# Mutating a minibinder against the chaperone DnaJ

The target was a sequence from Desulfovibrionaceae annotated as the molecular chaperone DnaJ, possibly a single domain of that protein. Its binding site centred on the exposed edge of an N-terminal β-strand and the face of a neighbouring helix.

Target sequence: MRWYGIDDLSAEDTARLAQALKDMELSSGMDGLYWLPVPEARLSPVQREHQADCGPYVLGLELEEHSLRLELLVRARGRLRCDCVHYAGPELRAHMIAYLEQLLVDLGITG

Starting binder, 65 residues: DNEAIQRYKEKANFPFLKVERIGNIVRIYASKESPRGYYEIEVDYDYLEKHLDDILAEMEEIVAQ

In silico complex, binder last:
Amino acid sequence: MRWYGIDDLSAEDTARLAQALKDMELSSGMDGLYWLPVPEARLSPVQREHQADCGPYVLGLELEEHSLRLELLVRARGRLRCDCVHYAGPELRAHMIAYLEQLLVDLGITG
Amino acid sequence: DNEAIQRYKEKANFPFLKVERIGNIVRIYASKESPRGYYEIEVDYDYLEKHLDDILAEMEEIVAQ
């Protein structure tokens, strides 16, 4: 399993991030878990082919009181098991990490 | 025995590296700048032993982000 993580965040910062994610309608319905949507233009060929049945595609972002963790597995919200579920390639991985980092900057989270 | 973990630590070139083992589970944390923006991989010990170079290359690619 593979994650990108940031530790040693303040509880205030993680609460602020959680609220921003809820306001963006990215909540998973499970406490502390959010879905970051994968842009259609960045889907792999098999994921584009499967998106009508298996999509939407997301990365899971886990927030805890003092940390966050972005899972690098591209999940299909429409199916639990499919060949289209695979780890993000280098370009998608870099994009999603940069998106997350920019969101933190926009919220003033430096930790 | 932890021979595969030692071989990984000898080959790894990360400024900040932590390797933990609990039973057959190995967790590898690597970062360019601790404690911010680390990458974490969790694998079975047997998988690490068999695929050490592949795991090292993957971790290096992730950390280079």

Every structure here was predicted, and every verdict on binding was computed from those structures rather than measured.

The binder's third strand paired with the target's edge strand, with backbone hydrogen bonds to target M1, W3 and G5, while its second helix met target R2 and R93. Each mutant was made from, and compared with, the best design so far, called the baseline.

## Y38P and I62V

Binder Y38, which lay against target G5, I6 and D7, became proline, while binder I62, resting on target R93, became valine. Together the mutations were expected to hurt binding, and no reliable pose emerged. Proline lacks the amide hydrogen used in strand pairing, a plausible cause, although the two effects could not be separated.

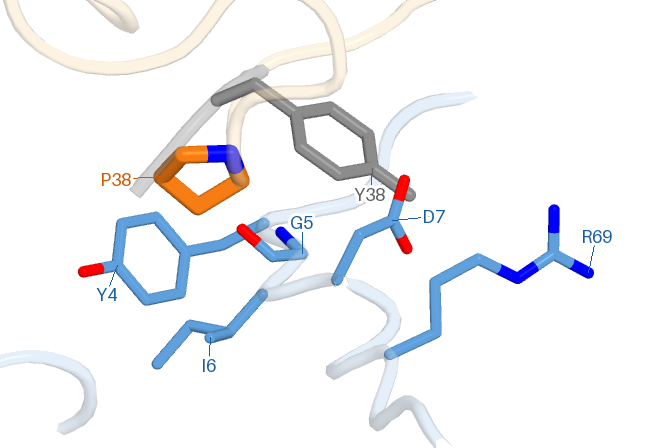
Y38P is laid onto the baseline pose near target G5, I6 and D7, with the old side chain gray, the new one orange and target residues blue. Dashes in these pictures mark polar contacts in a single prediction; the discussion ignores those that don't recur across predictions.

## Y38T

Threonine replaced binder Y38, whose backbone bonded to target G5 and which also touched target I6 and D7. This was expected to hurt, and the binder could not be placed with confidence. Since threonine suits β-strands, losing the broad aromatic surface was the likelier problem.

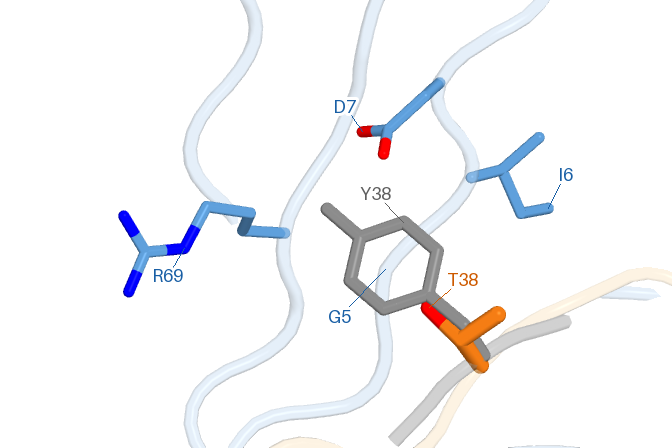
Y38T is shown with target G5, I6, D7 and R69.

## I41V

Binder I41, which only grazed target M1 and R2, was shortened to valine. Predicted binding stayed about the same. Valine made equally faint contact, suggesting that the extra methyl group contributed little, although binder E58 stopped resting on target R2.

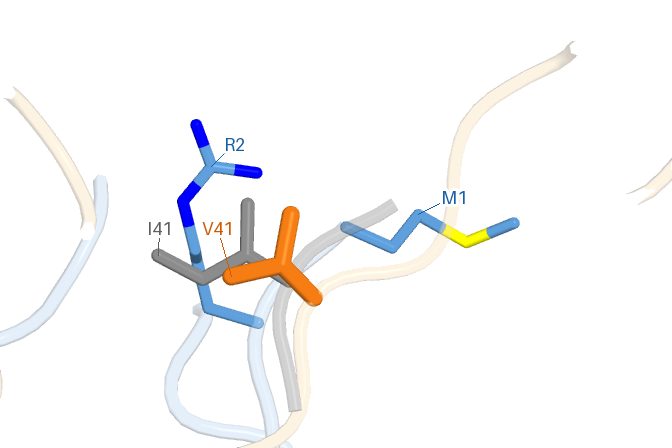
I41V is shown beside target M1 and R2.

## Y39M

Methionine replaced binder Y39, a strand residue nestled against target Y4 and I97. The mutation was expected neither to help nor to hurt. Methionine kept the contact with Y4 but not I97, and binder I62 gained one with target R2. Binder G37 and E61 lost their bonds to target G5 and R93, respectively. A flexible hydrophobic side chain apparently could stand in for the ring.

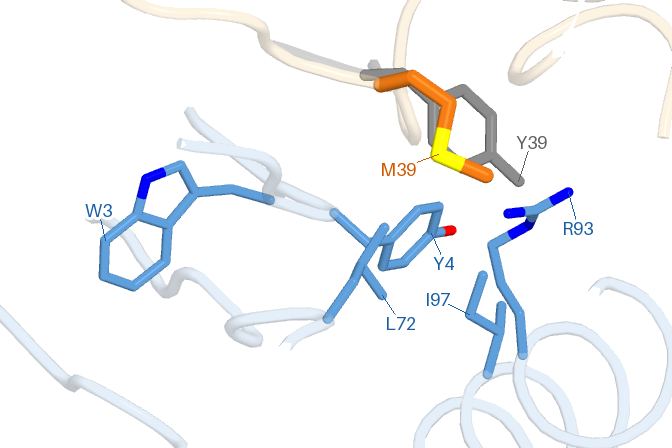
Y39M is shown among target Y4, L72 and I97.

## G37R

Binder G37, at the start of the pairing strand, offered only a backbone hydrogen bond to target G5 and was changed to arginine. This was expected to help greatly, and the mutant became the baseline.

Arginine lay across target Y4 and I6 and formed a salt bridge with target E101. Its long aliphatic stem and charged tip probably suited this hydrophobic patch bordered by an acid. Binder R36 also gained hydrogen bonds to the backbone of target D7 and D8. These gains apparently outweighed several losses, including the bond to G5 and the salt bridge from binder E61 to target R93.

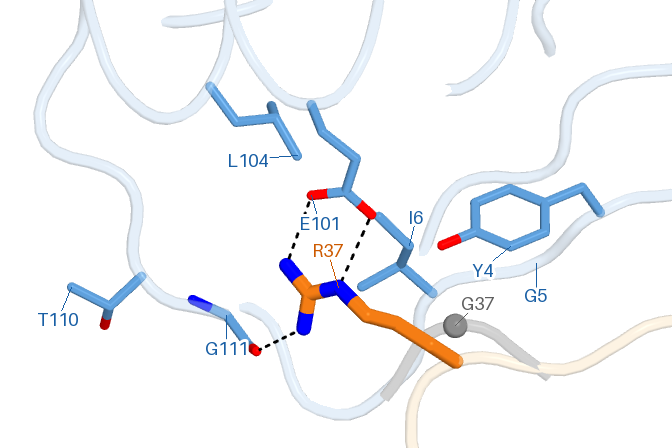
G37R is shown with target Y4, I6 and E101.

## I41W and E58L

Binder I41, brushing target M1 and R2, became tryptophan, and binder E58, a helix residue then without a persistent target contact, became leucine. Little change in binding was expected, so neither was kept. Tryptophan leaned on target R2, which leucine scarcely reached. Either both mutations mattered little or their effects cancelled.

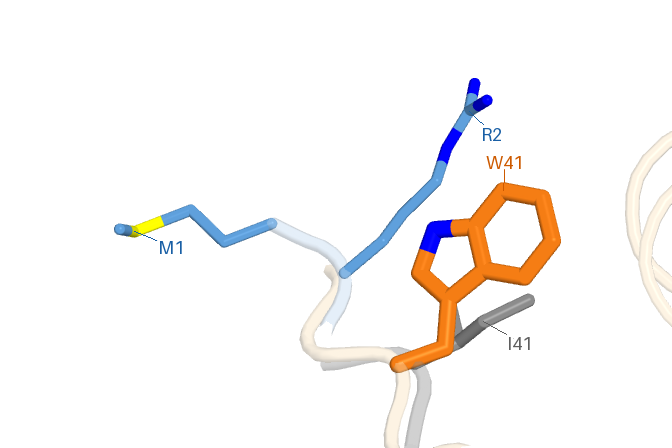
I41W is shown beside target M1 and R2.

## I62M

In the binder's second helix, I62 now only skimmed target R93, and methionine took its place. The mutation was expected to help by a wide margin and joined G37R in the baseline.

Methionine settled against R93. New salt bridges linked binder E61 to that arginine and binder R36 to target D8, while binder Q65 bonded to the backbone of target P90. The longer, unbranched side chain may have seated the helix more snugly.

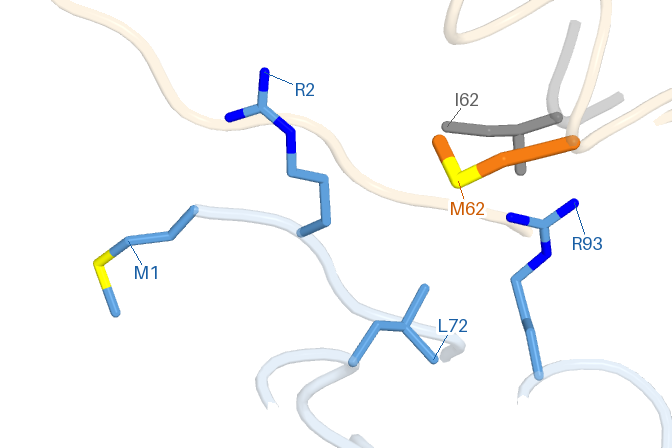
I62M is shown with target R2, L72 and R93.

## E42Q

Binder E42 paired with the backbone of target M1 and touched both M1 and W3. Changing it to glutamine left predicted binding essentially level, and the baseline stood. Glutamine preserved those contacts, suggesting that the charge was dispensable, although binder R36 lost its salt bridge to target D8.

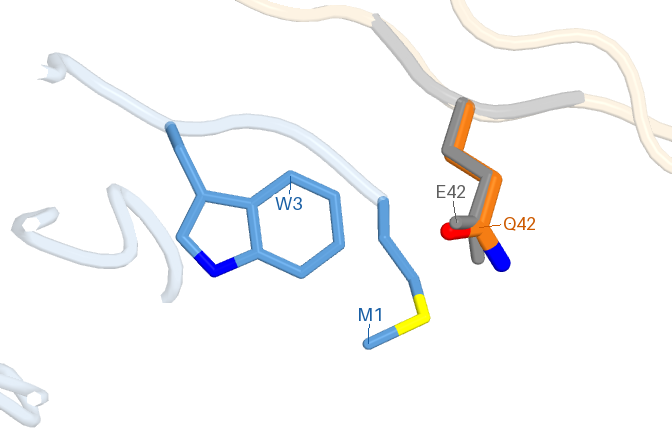
E42Q is shown beside target M1 and W3.

## Y39F

This mutation removed the hydroxyl from binder Y39, which sat among target Y4, L72 and I97. It was expected to make no real difference. Phenylalanine touched the same residues, as would be anticipated for a mainly hydrophobic interaction.

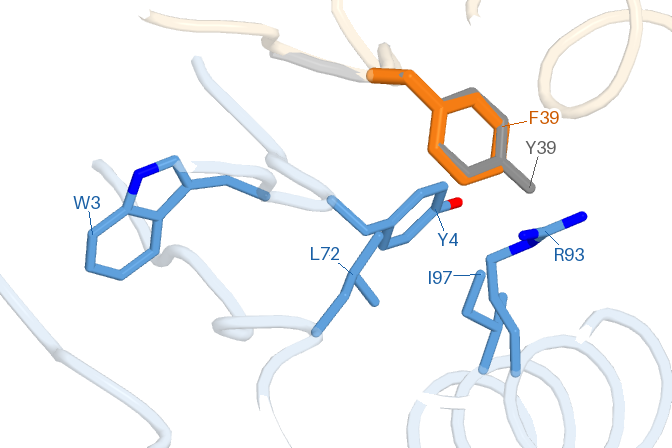
Y39F is shown among target Y4, L72 and I97.

## Y38N and E40Y

Asparagine replaced binder Y38, which contacted target G5 and D7, and tyrosine replaced binder E40, which paired with target W3 and formed a salt bridge with target R69. The combination was expected to hurt severely.

The pose shifted: binder N38 now paired with target D7 and binder Y40 with target G5, while binder R36 lost its hold on target D7 and D8. The strand seemed to have slipped by two residues, and new contacts from binder R27 and Y29 to target D7 evidently did not compensate.

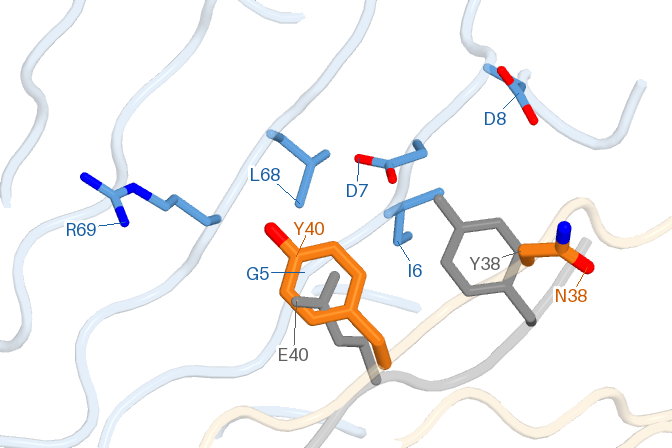
Y38N and E40Y are shown near target G5, D7 and R69, with the old binder laid onto the new pose.

## I55Y

Binder I55, a helix residue at the fringe of target R2, became tyrosine. The expected effect was neutral. The larger ring hardly reached R2 either, so this position probably lay too far out to contribute.

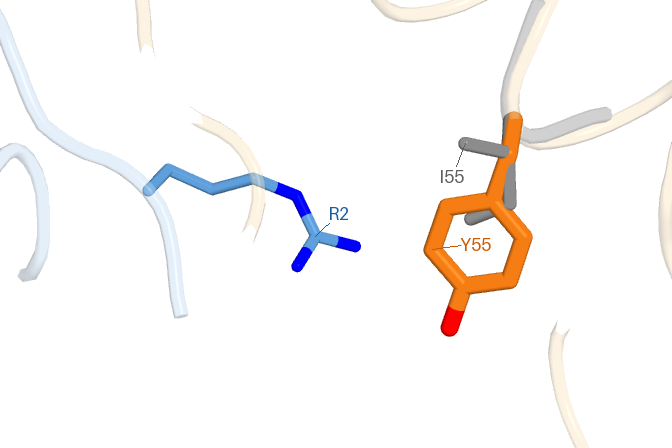
I55Y is shown near target R2.

## M62E

Glutamate replaced binder M62, which rested against target R93. The change was expected to hurt. Glutamate formed a salt bridge with target R2, but binder E58 lost its own bridge to that arginine, and binder I41 no longer lay against it. The new acid probably competed for an occupied partner while giving up methionine's packing.

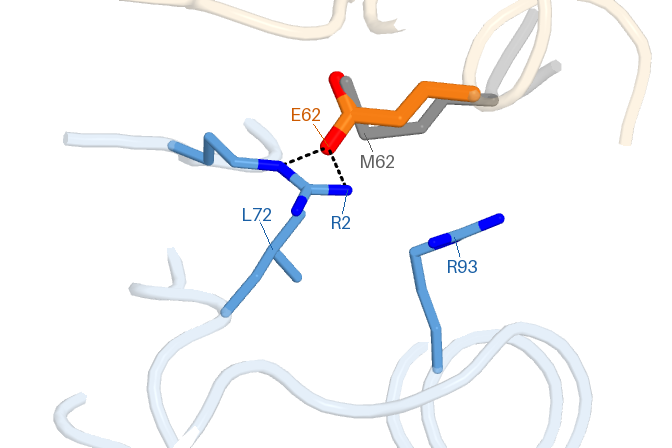
M62E is shown with target R2, L72 and R93.

## E40Y

Binder E40, the partner of target W3 and R69, was changed to tyrosine on its own. This was expected to hurt badly. Tyrosine kept the backbone bond and packing with W3 but lost the salt bridge to R69. Binder R36 also lost its bridge to target D8, and binder R37 its contact with target Y4. The rigid ring may have fitted poorly here, disturbing the strand farther along.

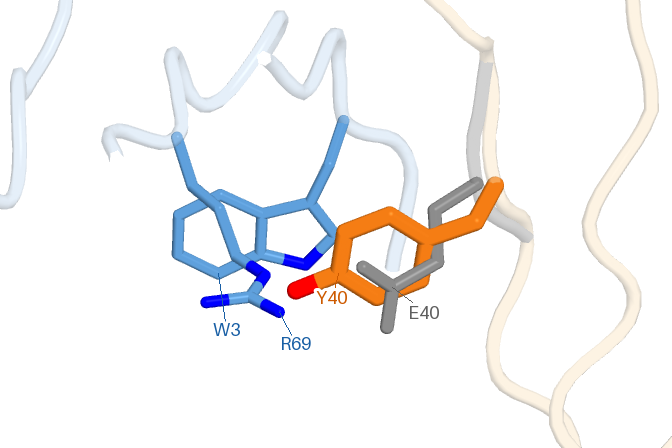
E40Y is shown with target W3 and R69.

## R37Q

Binder R37 touched target Y4, I6 and E101 and bonded to the backbone of target G111. Substituting glutamine was expected to hurt. Only the I6 contact survived, supporting the inference that both the reach and the positive charge of arginine mattered.

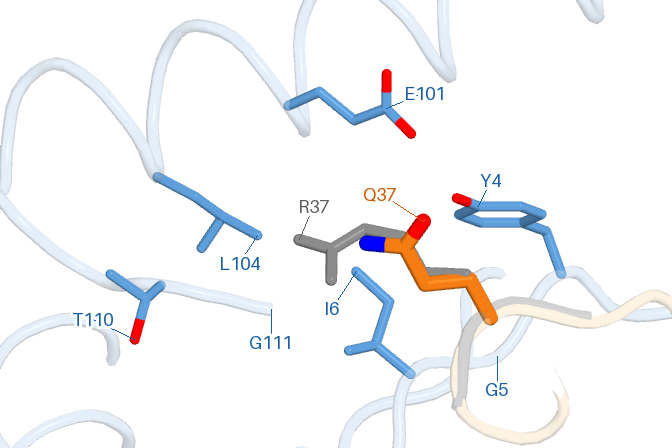
R37Q is shown with target Y4, I6, E101 and G111.

## Y38F

Phenylalanine replaced binder Y38, which covered target G5 and D7 and hydrogen-bonded to both. Binding was expected to hold steady. The ring kept its packing and also touched target R69, although the hydrogen bond to D7 disappeared, as did the bridge from binder R36 to target D8. Set beside Y38T, this suggested that the ring mattered more than the hydroxyl.

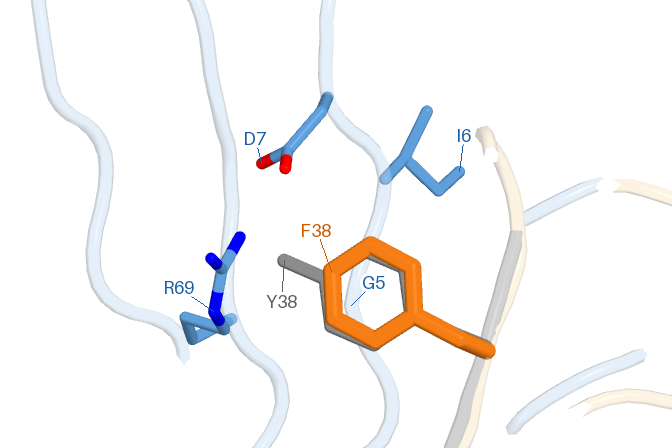
Y38F is shown with target G5, D7 and R69.

## E40L and E42Q

Binder E40, contacting target W3 and R69, became leucine, while binder E42, contacting target M1 and W3, became glutamine. The pair was expected to help, and both mutations entered the baseline.

Both positions kept their backbone bonds. Leucine fitted against W3 and R69, and binder Y38 gained a hydrogen bond to R69. Because E42Q alone had been neutral on the same baseline, leucine was the likelier source of the gain, though a joint effect remained possible. Its compact hydrophobic side chain may have filled the space more comfortably than tyrosine, more than repaying the lost salt bridge.

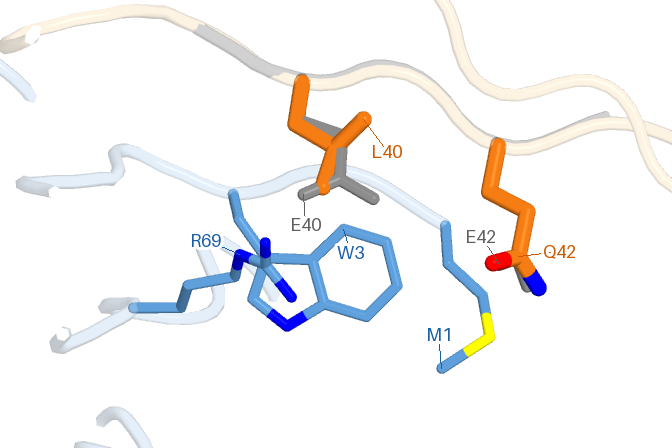
E40L and E42Q are shown with target M1, W3 and R69.

## Q65S

The binder's C-terminal Q65, in only glancing contact with target R93, A94 and I97, became serine. No appreciable change in binding was expected, and the mutation was not kept. Serine hydrogen-bonded to R93, but such a bond at a presumably mobile chain end may be worth little.

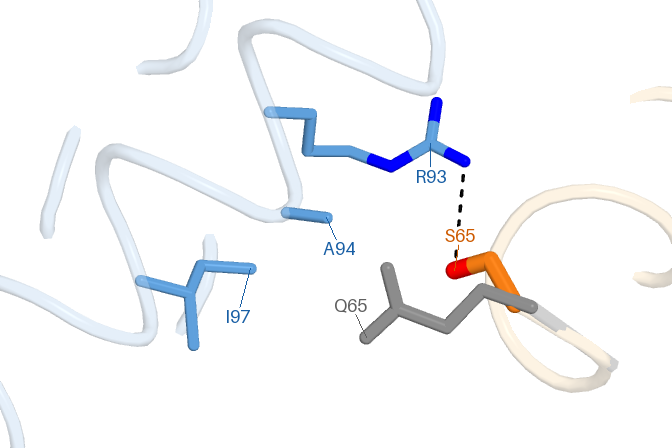
Q65S is shown near target R93, A94 and I97.

## The final design and the target's preferences

The best design carried G37R, E40L, E42Q and I62M, and was predicted to bind far better than the starting binder.

Final sequence: DNEAIQRYKEKANFPFLKVERIGNIVRIYASKESPRRYYLIQVDYDYLEKHLDDILAEMEEMVAQ

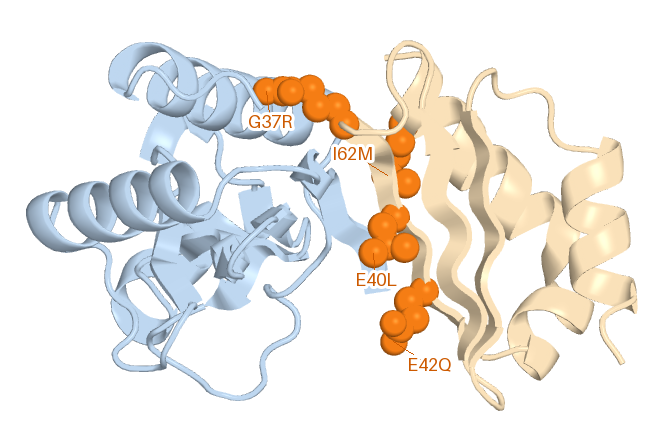
The final complex is shown with the target pale blue, the binder pale orange and side chains that differ from the start as orange spheres.

The predictions favored a binder whose residues 36 to 42 paired in register with the target's edge strand. Along that stretch they preferred arginine at 37 to reach target E101, an aromatic ring at 38 over target G5 and D7, and a hydrophobic side chain at 39 against target Y4. Leucine at binder position 40, alongside glutamine at 42, best suited target W3 and R69. On the binder's helix, they favored methionine at 62 against target R93, with binder E58 and E61 forming salt bridges to target R2 and R93.

Binder positions 41, 42, 55 and 65 tolerated the substitutions tried. The changes to avoid, by these predictions, were losing the ring at 38, placing tyrosine at 40, trading the arginine at 37 for a shorter neutral residue, and putting glutamate at 62.